The target is ADP-ribose pyrophosphatase from Beggiatoa.

Target sequence: MSRDSFYAQSGVIPFIRQAEEFRIVLITASNRRQRWIVPKGNVEKYLTPIESAAKEAREEAGVLGYIYPKQVGEYQYPKWGGICHVQLFLLEVEQLLTIWDEHKARSRRLVTLTEAYHLLDIPEVKNIVLQLPSLLADMITL

Starting nanobody, numbered sequentially along the chain: EVQLVESGGGLVQAGGSLRLSCVASGIKSKRFGFAWYRQPPGNERDWVATIIDKNTQYADSVKGRFTVSRDNAKNTLYLQMNSLEPEDTATYYCWDLRHQIWGQGTLVTVSS

Structure prediction before any mutation:
Amino acid sequence: MSRDSFYAQSGVIPFIRQAEEFRIVLITASNRRQRWIVPKGNVEKYLTPIESAAKEAREEAGVLGYIYPKQVGEYQYPKWGGICHVQLFLLEVEQLLTIWDEHKARSRRLVTLTEAYHLLDIPEVKNIVLQLPSLLADMITL
Amino acid sequence: EVQLVESGGGLVQAGGSLRLSCVASGIKSKRFGFAWYRQPPGNERDWVATIIDKNTQYADSVKGRFTVSRDNAKNTLYLQMNSLEPEDTATYYCWDLRHQIWGQGTLVTVSS
């Protein structure tokens, strides 16, 4: 085994903030019907994890916005006979596209924090959703 | 709509310095997220530097020689390039992470 068994990935937790409320943008997974996830994908050779996460957010979820540069979490999962390692960032949504690259392949949903917590199944992502207001407050004061 | 225009490229001798500019128009927010890329002749685009507000990151090949900065009043990003080497010869592009658009590029030629 002279090849990498790790796949570097990155993704975002896309949120919309209006007054005192947060909404999370979720998408369906490409490989499973009705499994809700955040946008993520492989980090391409010439991109950084942040830039790759922004690209995946646009392509998979049709969202554009500001990515906070501090990583908020990470997790691993098995795929393709190896290990995927996902770095997670917050993306504050500035624009929801009505037509985007994968809109025919994926459903997109805006949900409350409580709904996102119940729909998501990855513990690290669920924990970030629960902590979103405090995570964001810490980043803004920095 | 949002447009990016790079300038400041040209011919420079090895060891020299050059400052590139990227002027962004049509942007209304104070938040900045931009990257510099370069495409050497006959090669793929390579990442050079990223600036997200105060956070800056650099490719290893340019660390210590290049500095990215911004002028908020002019919606302009800069790339200060020092100690230039012939391998830095490329067309330099700026990229807007928020709107995911490219400028048209500015050519830098470093002669030995």
């Amino acid at each position: 085994m002279s090849r990498d068994s790790f796949y570097a990935q990155s993704g975002v937790i896309p949120f919309i903030r209006q007054a005192e409320e947060f909404r999370i943008v979720l998408i369906t997974a490409s490989n499973r019907r009705q499994r809700w996830i955040v946008p993520k994908g492989n980090v391409e050779k010439y991109l950084t994890p942040i830039e790759s996460a922004a690209k995946e957010a646009r392509e998979e979820a049709g969202v554009l916005g500001y990515i906070y540069p501090k990583q908020v979490g990470e997790y691993q999962y098995p795929k393709w006979g190896g290990i995927c390692h996902v770095q997670l960032f917050l993306l504050e949504v500035e624009q929801l596209l009505t037509i985007w690259d994968e809109h025919k392949a994926r459903s997109r949903r805006l949900v409350t924090l409580t709904e996102a917590y119940h729909l998501l199944d990855i513990p690290e992502v669920k924990n970030i959703v629960l902590q979103l207001p405090s995570l964001l407050a810490d980043m803004i004061t920095l | 709509e949002v447009q990016l225009v790079e300038s400041g490229g040209g011919l420079v001798q090895a060891g020299g310095s050059l400052r590139l500019s990227c002027v962004a128009s049509g942007i209304k927010s104070k938040r900045f997220g931009f990257a510099w890329y370069r495409q050497p002749p006959g090669n793929e685009r390579d990442w050079v530097a990223t600036i997200i507000d105060k956070n800056t990151q650099y490719a290893d090949s340019v660390k210590g020689r290049f500095t990215v900065s911004r002028d908020n009043a002019k919606n302009t990003l800069y790339l200060q390039m020092n100690s230039l080497e012939p391998e830095d010869t490329a067309t330099y592009y700026c990229w807007d992470l928020r709107h995911q658009i490219w400028g048209q590029g500015t050519l830098v030629t470093v002669s030995s």

All structures and effects on binding described here are computed, and none has been measured in an experiment.

## Trial 1: Asp53 and Trp95

What happens with proline in place of both Asp53 in the nanobody's CDR2 and Trp95 in its CDR3? Predicted affinity falls sharply, and the starting design remains the running best.

Asp53 hydrogen-bonds to the target's Tyr66 and rests against it, while Trp95 lies against the target's Glu51. The variant cannot be placed reliably on the target. Proline lacks both the carboxylate and the broad ring, and it constrains the backbone, so lost contacts or distorted loops could be responsible.

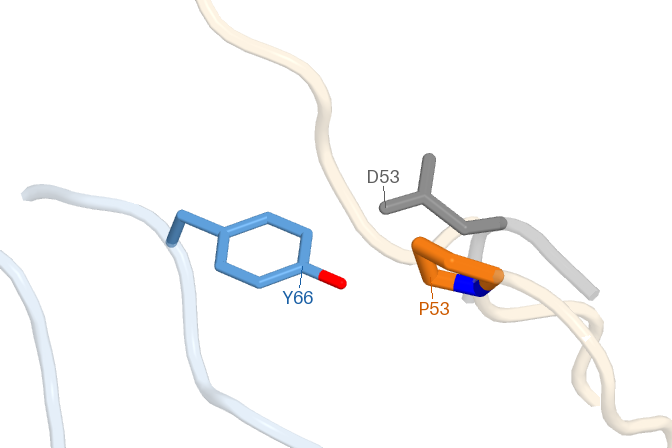
Proline in place of Asp53, overlaid on the earlier pose, with the old side chain in gray, the new one in orange and the target's Tyr66 in blue. In every panel, a dashed line is a polar contact in that particular model; some don't hold up in repeat predictions, and the text doesn't count them.

## Trial 2: Arg31 and Arg98

How does the binder fare with lysine in place of Arg31 in CDR1 and leucine in place of Arg98 in CDR3? It comes out far behind in the prediction.

Both arginines lean on the target's Tyr66, and Arg98 also meets its Gly65 and forms a salt bridge with its Glu94. No dependable binding pose emerges after the edits. Lysine keeps the charge without arginine's flat tip, and leucine cannot form a salt bridge, so either change may matter.

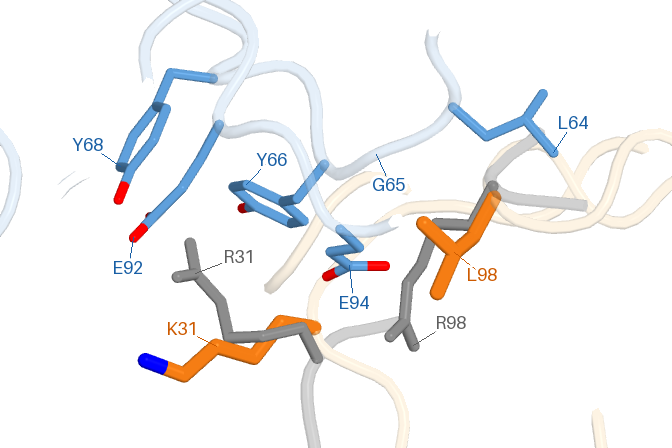
Lysine in place of Arg31 and leucine in place of Arg98, overlaid on the earlier pose near the target's Gly65, Tyr66 and Glu94.

## Trial 3: Arg31 and Asn55

What about tryptophan in place of Arg31, with serine in place of Asn55 in CDR2? Predicted affinity is about the same, and the starting design stays.

The nanobody, however, sits differently. Trp31 has no lasting contact where arginine met the target's Tyr66. Asn55 lay against the target's Pro69, whereas Ser55 hydrogen-bonds to its Thr112 and Thr114 and touches its Leu113. The tie therefore says little about how these edits suit the original pose.

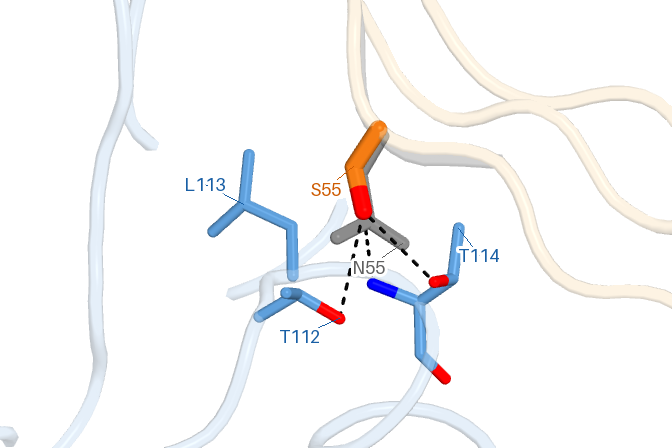
Serine in place of Asn55 beside the target's Thr112, Leu113 and Thr114, with the old binder overlaid on the new pose.

## Trial 4: Phe34 and Thr56

What comes of methionine in place of Phe34 in CDR1 and isoleucine in place of Thr56 in CDR2? Predicted affinity rises, and both edits enter the running best.

Neither position holds a steady contact with the target, before or after. Elsewhere, the binder's framework residue Tyr37 gains a contact with the target's Glu51. A flexible methionine or a more hydrophobic isoleucine might adjust how the binding face settles, but the contacts do not establish a cause.

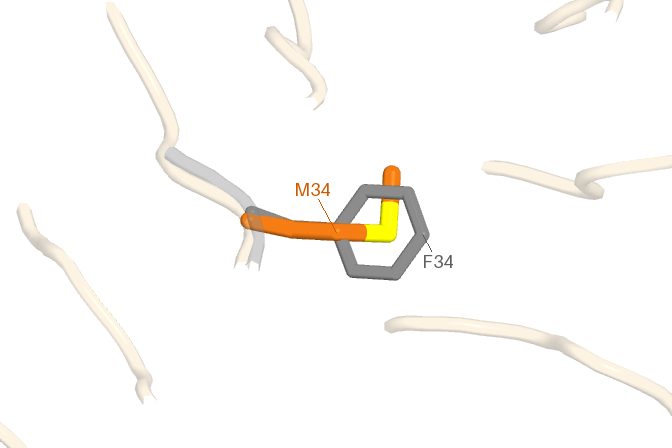
Methionine in place of Phe34, with no target residue near enough to draw.

## Trial 5: Phe32 and Lys54

Where does valine in place of Phe32 in CDR1, with glycine in place of Lys54 in CDR2, leave the design? Far behind the new running best in the prediction.

Phe32 only grazes the target's Tyr66, and Lys54 has no stable partner there, yet the variant finds no convincing pose. Direct contacts explain little. Shrinking one side chain and removing another may alter the loops' shapes.

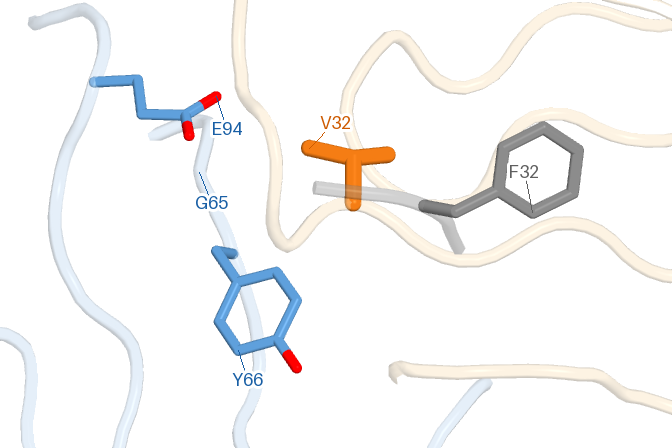
Valine in place of Phe32, overlaid on the earlier pose near the target's Gly65, Tyr66 and Glu94.

## Trial 6: Ser29 and Phe32

How does the prediction respond to threonine in place of Ser29 and tyrosine in place of Phe32, both in CDR1? Predicted affinity falls steeply.

Ser29 just brushes the target's Glu94, as Phe32 does its Tyr66. The edits add only a methyl and a hydroxyl group, but the binder's placement becomes uncertain. The loop may have little room for additions, though such faint contacts cannot show that.

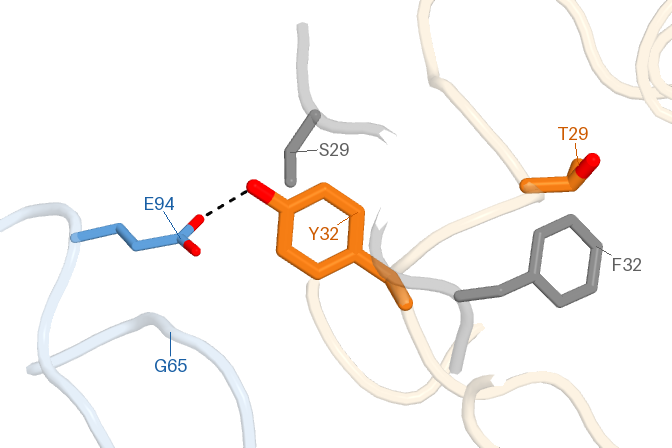
Threonine in place of Ser29 and tyrosine in place of Phe32, with the target's Gly65 and Glu94.

## Trial 7: Asn55 and Arg98

What follows from leucine in place of Asn55 and lysine in place of Arg98? Predicted affinity falls a long way.

In the running best, Asn55 touches the target's Pro69, and Arg98 lies along its Gly65 and Tyr66 while pairing with its Glu94. The variant has no trustworthy pose. Lysine retains the charge, so arginine's reach and shape may count, although trading a polar amide for leucine could also be the cause.

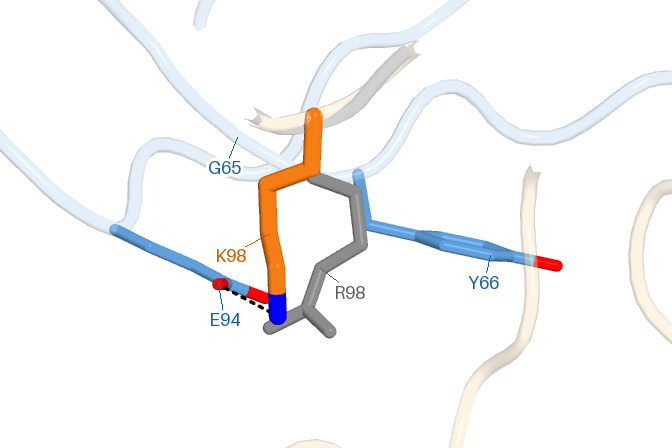
Lysine in place of Arg98, with the target's Gly65, Tyr66 and Glu94.

## Trial 8: Arg31 and Arg98

What if the binder has tyrosine in place of Arg31 and lysine in place of Arg98? In the prediction it comes out behind by a wide margin.

In the running best, Arg31 does more than it did at the start. Besides resting on the target's Tyr66, it hydrogen-bonds to its Tyr68 and forms salt bridges with its Glu92 and Glu94. Neutral tyrosine cannot balance those acids, and lysine alters Glu94's other partner, which may be why no clear pose remains.

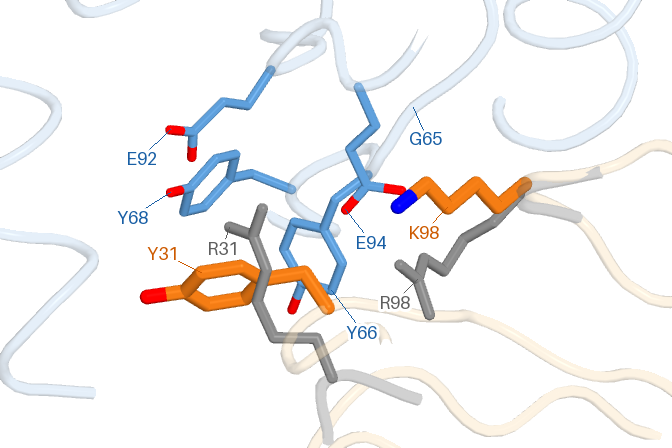
Tyrosine in place of Arg31 and lysine in place of Arg98, overlaid on the earlier pose near the target's Tyr66, Tyr68, Glu92 and Glu94.

## Trial 9: Thr50 and Arg98

How does aspartate in place of Thr50 in CDR2 combine with lysine in place of Arg98? Predicted affinity falls heavily.

Thr50 hydrogen-bonds to the target's Glu51, so aspartate would set one negative charge beside another. The variant's position on the target is unresolved. Lysine at position 98 is common to this loss and the previous two, which casts suspicion on it without isolating its effect.

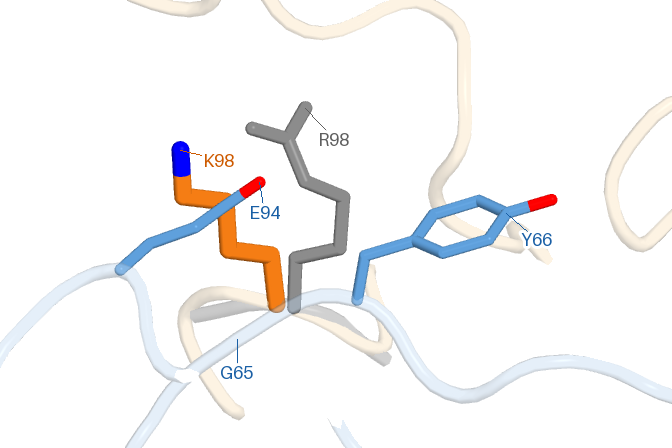
Lysine in place of Arg98, overlaid on the earlier pose near the target's Gly65, Tyr66 and Glu94.

## Trial 10: Phe32 and Gly33

What happens with valine in place of Phe32 and alanine in place of its CDR1 neighbor Gly33? The design comes out far ahead in the prediction and becomes the running best, keeping Met34 and Ile56.

Val32 skims the target's Tyr66 just as phenylalanine did, and position 33 has no persistent contact either way. The contacts leave the gain unexplained, but alanine is less flexible than glycine and may steady the loop carrying Arg31. The same valine was part of a large predicted loss in trial 5, so the accompanying edit appears to matter.

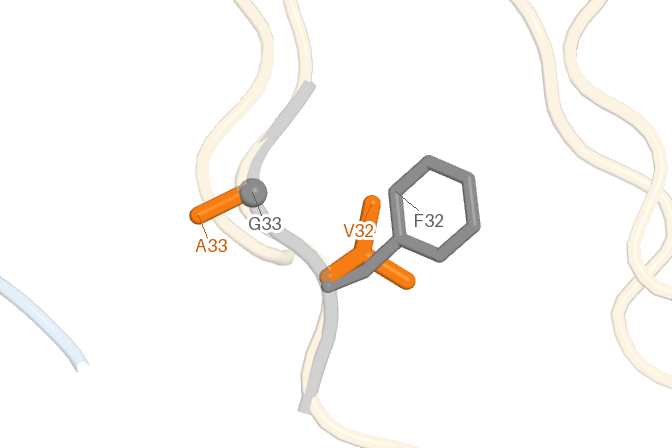
Valine in place of Phe32 and alanine in place of Gly33, with no target residue near enough to draw.

## Trial 11: Ala33 and Gln100

What comes of glycine in place of Ala33, with histidine in place of Gln100 in CDR3? Predicted affinity falls far below that of the running best.

Gln100 hydrogen-bonds to the target's Arg58 and Ala54 backbone, and nestles against its Arg58 and Leu64. His100 instead touches Ala54 and bonds to the backbone of the target's Gly65, while Gly33 brushes its Tyr66.

The whole pose shifts. The binder's Thr50, Ile52 and Leu97 gain contacts with the target's Pro69, Tyr68 and Tyr66, respectively. Meanwhile, framework residues Tyr37 and Trp47 leave the target's Leu47 and Thr48, and Thr50 loses its bond to the target's Glu51. A looser CDR1, the loss of glutamine's amide, or both could drive this exchange.

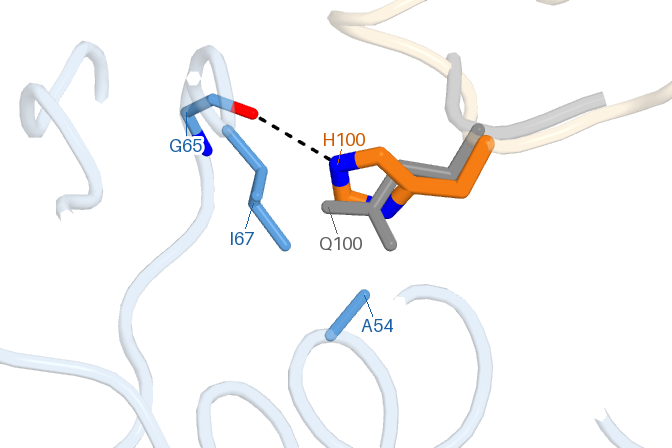
Histidine in place of Gln100 beside the target's Ala54, Gly65 and Ile67, with the old binder overlaid on the new pose.

## Trial 12: Arg31 and Gln100

How does the binder do with threonine in place of Arg31 and asparagine in place of Gln100? The prediction puts it far behind.

Both side chains get shorter, and no reliable pose results. Threonine cannot reproduce the salt bridges to the target's Glu92 and Glu94. Asparagine keeps an amide but may not reach the target's Ala54 and Arg58.

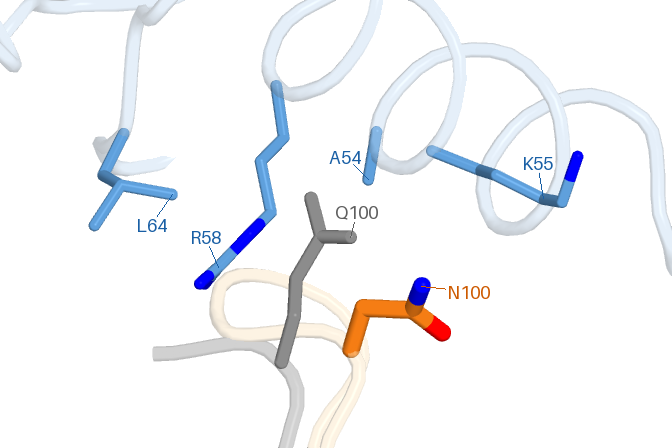
Asparagine in place of Gln100, with the target's Ala54, Lys55, Arg58 and Leu64.

## Trial 13: Arg31 and Arg98

What about methionine in place of Arg31 and valine in place of Arg98? There is a large fall in predicted affinity.

Hydrophobic side chains could in principle still cover the target's Tyr66, but neither can pair with its Glu92 or Glu94. The variant lacks a well-defined pose, consistent with this acidic patch favoring positive partners.

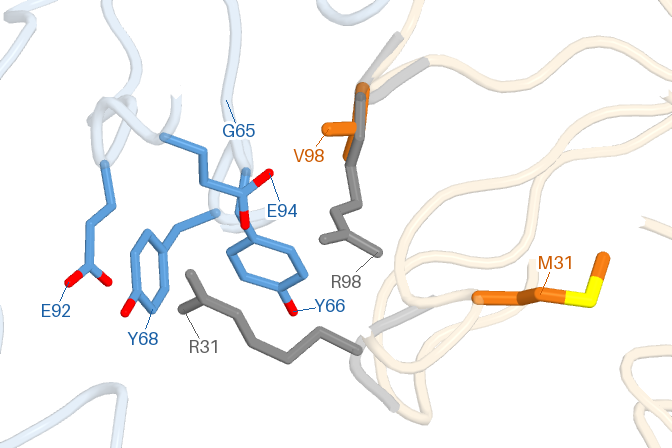
Methionine in place of Arg31 and valine in place of Arg98, overlaid on the earlier pose near the target's Tyr66, Glu92 and Glu94.

## Trial 14: Asn55 and Trp95

Where do serine in place of Asn55 and glycine in place of Trp95 take the design? It comes out a long way behind in the prediction.

Trp95 spans the target's Leu47 and Glu51 in the running best, and Asn55 meets its Pro69. The edited binder cannot be positioned with any certainty. Ser55 was tolerated in trial 3, albeit in another pose, so the gap left by tryptophan's ring is the likelier, though unproven, cause.

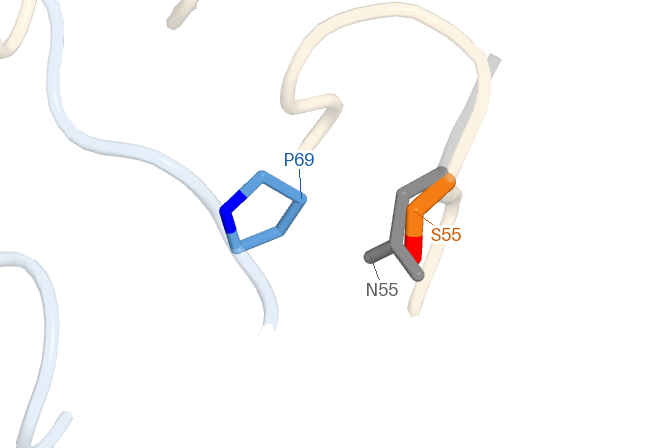
Serine in place of Asn55, overlaid on the earlier pose near the target's Pro69.

## Trial 15: Arg31 and Ala35

What is the effect of asparagine in place of Arg31 and tyrosine in place of Ala35, both in CDR1? Predicted affinity falls sharply.

Asparagine can form hydrogen bonds but has no charge to offer the target's Glu92 and Glu94. Ala35 sits just within reach of the target's Glu51, where a bulky tyrosine might crowd the interface. Either could account for the absence of a credible pose.

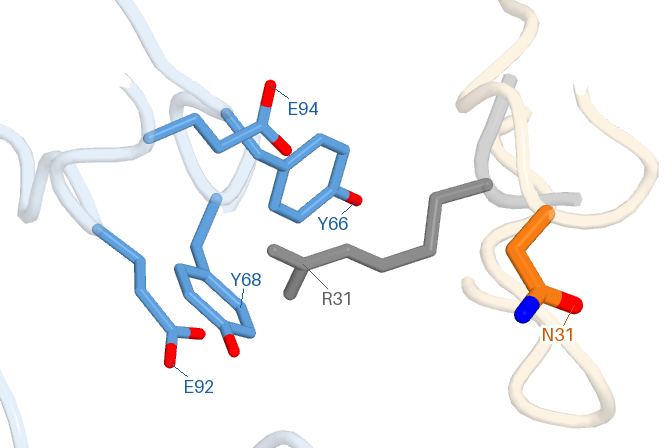
Asparagine in place of Arg31, with the target's Tyr66, Tyr68, Glu92 and Glu94.

## Trial 16: Arg31 and His99

How does phenylalanine in place of Arg31 fare alongside methionine in place of His99 in CDR3? The pair comes out far behind in the prediction.

His99 makes only glancing contact with the target's Leu64, so Arg31 has more to lose. Phenylalanine might stack on the target's Tyr66 but cannot supply the bond to its Tyr68 or the salt bridges. No settled pose emerges, and methionine may share the blame.

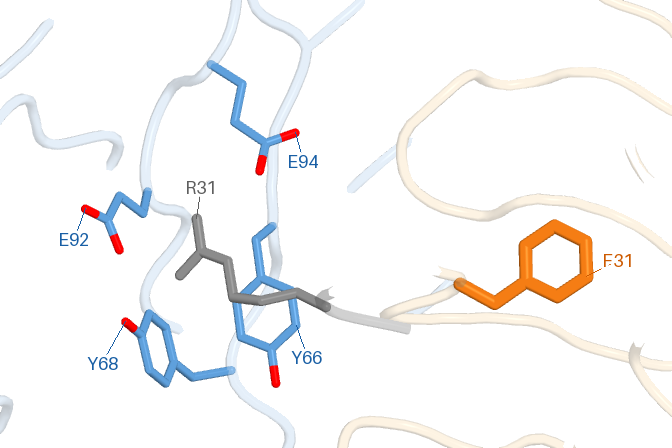
Phenylalanine in place of Arg31, overlaid on the earlier pose near the target's Tyr66, Tyr68, Glu92 and Glu94.

## Trial 17: Arg31 and Thr50

What happens with tyrosine in place of Arg31 and histidine in place of Thr50? Predicted affinity falls steeply, leaving the running best unchanged.

Tyrosine removes a positive charge facing the target's Glu92 and Glu94, and histidine may be too bulky to copy threonine's hydrogen bond to its Glu51. The variant's pose is uncertain, and the two effects cannot be separated.

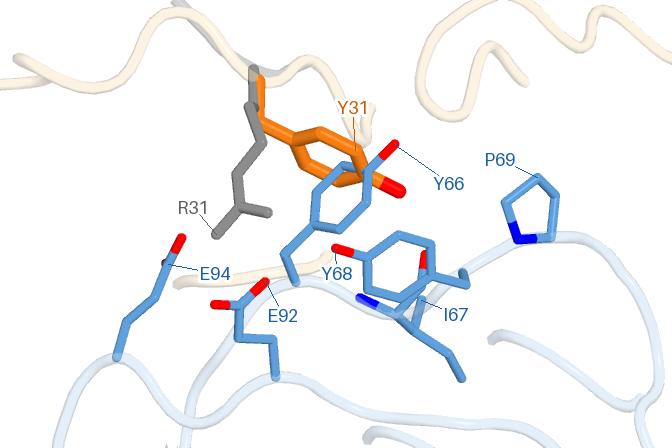
Tyrosine in place of Arg31, overlaid on the earlier pose near the target's Tyr66, Tyr68, Glu92 and Glu94.

## What the target wants

The best design overall comes from trial 10 and carries Val32, Ala33, Met34 and Ile56. It comes out far ahead of the start in the prediction, with a moderately confident modelled interface.

Its sequence: EVQLVESGGGLVQAGGSLRLSCVASGIKSKRVAMAWYRQPPGNERDWVATIIDKNIQYADSVKGRFTVSRDNAKNTLYLQMNSLEPEDTATYYCWDLRHQIWGQGTLVTVSS

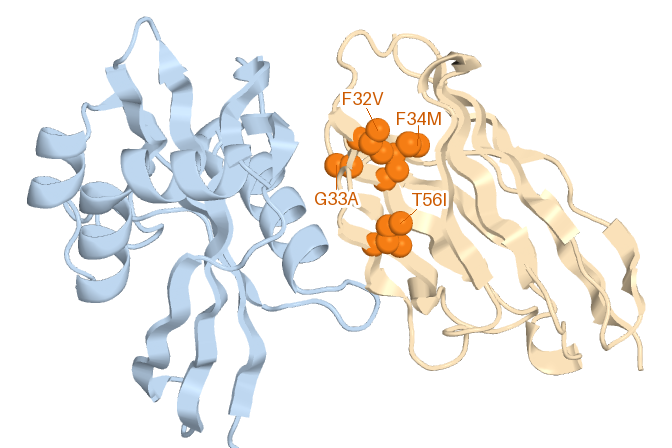
The final complex, with the target in pale blue, the binder in pale orange and side chains that differ from the start as orange spheres.

The predictions favor arginine at binder positions 31 and 98, where long, positive side chains rest on the target's Tyr66 and reach the acidic patch of Glu92 and Glu94. They also favor keeping the binder's hydrogen-bonding residues: small, neutral Thr50 for the target's Glu51, Asp53 for its Tyr66, and the long amide of Gln100 for its Ala54 and Arg58.

Aromatic and aliphatic side chains supply most of the remaining modelled contact. The binder's Tyr37, Trp47, Trp95 and Leu97 cover the target's Tyr46, Leu47, Thr48 and Glu51. The binder's Ile52 fits against the target's Ile50, Tyr66 and Pro69, with its own Asn55 alongside.

The predicted gains come from paired edits at positions with little or no target contact: valine and alanine at 32 and 33, and methionine and isoleucine at 34 and 56. The predictions disfavor designs that remove the arginines' charge, substitute lysine for them, shorten Gln100, strip away Trp95, or put acid or bulk at position 50. Because every trial changes two residues, each of these single-position preferences remains an inference.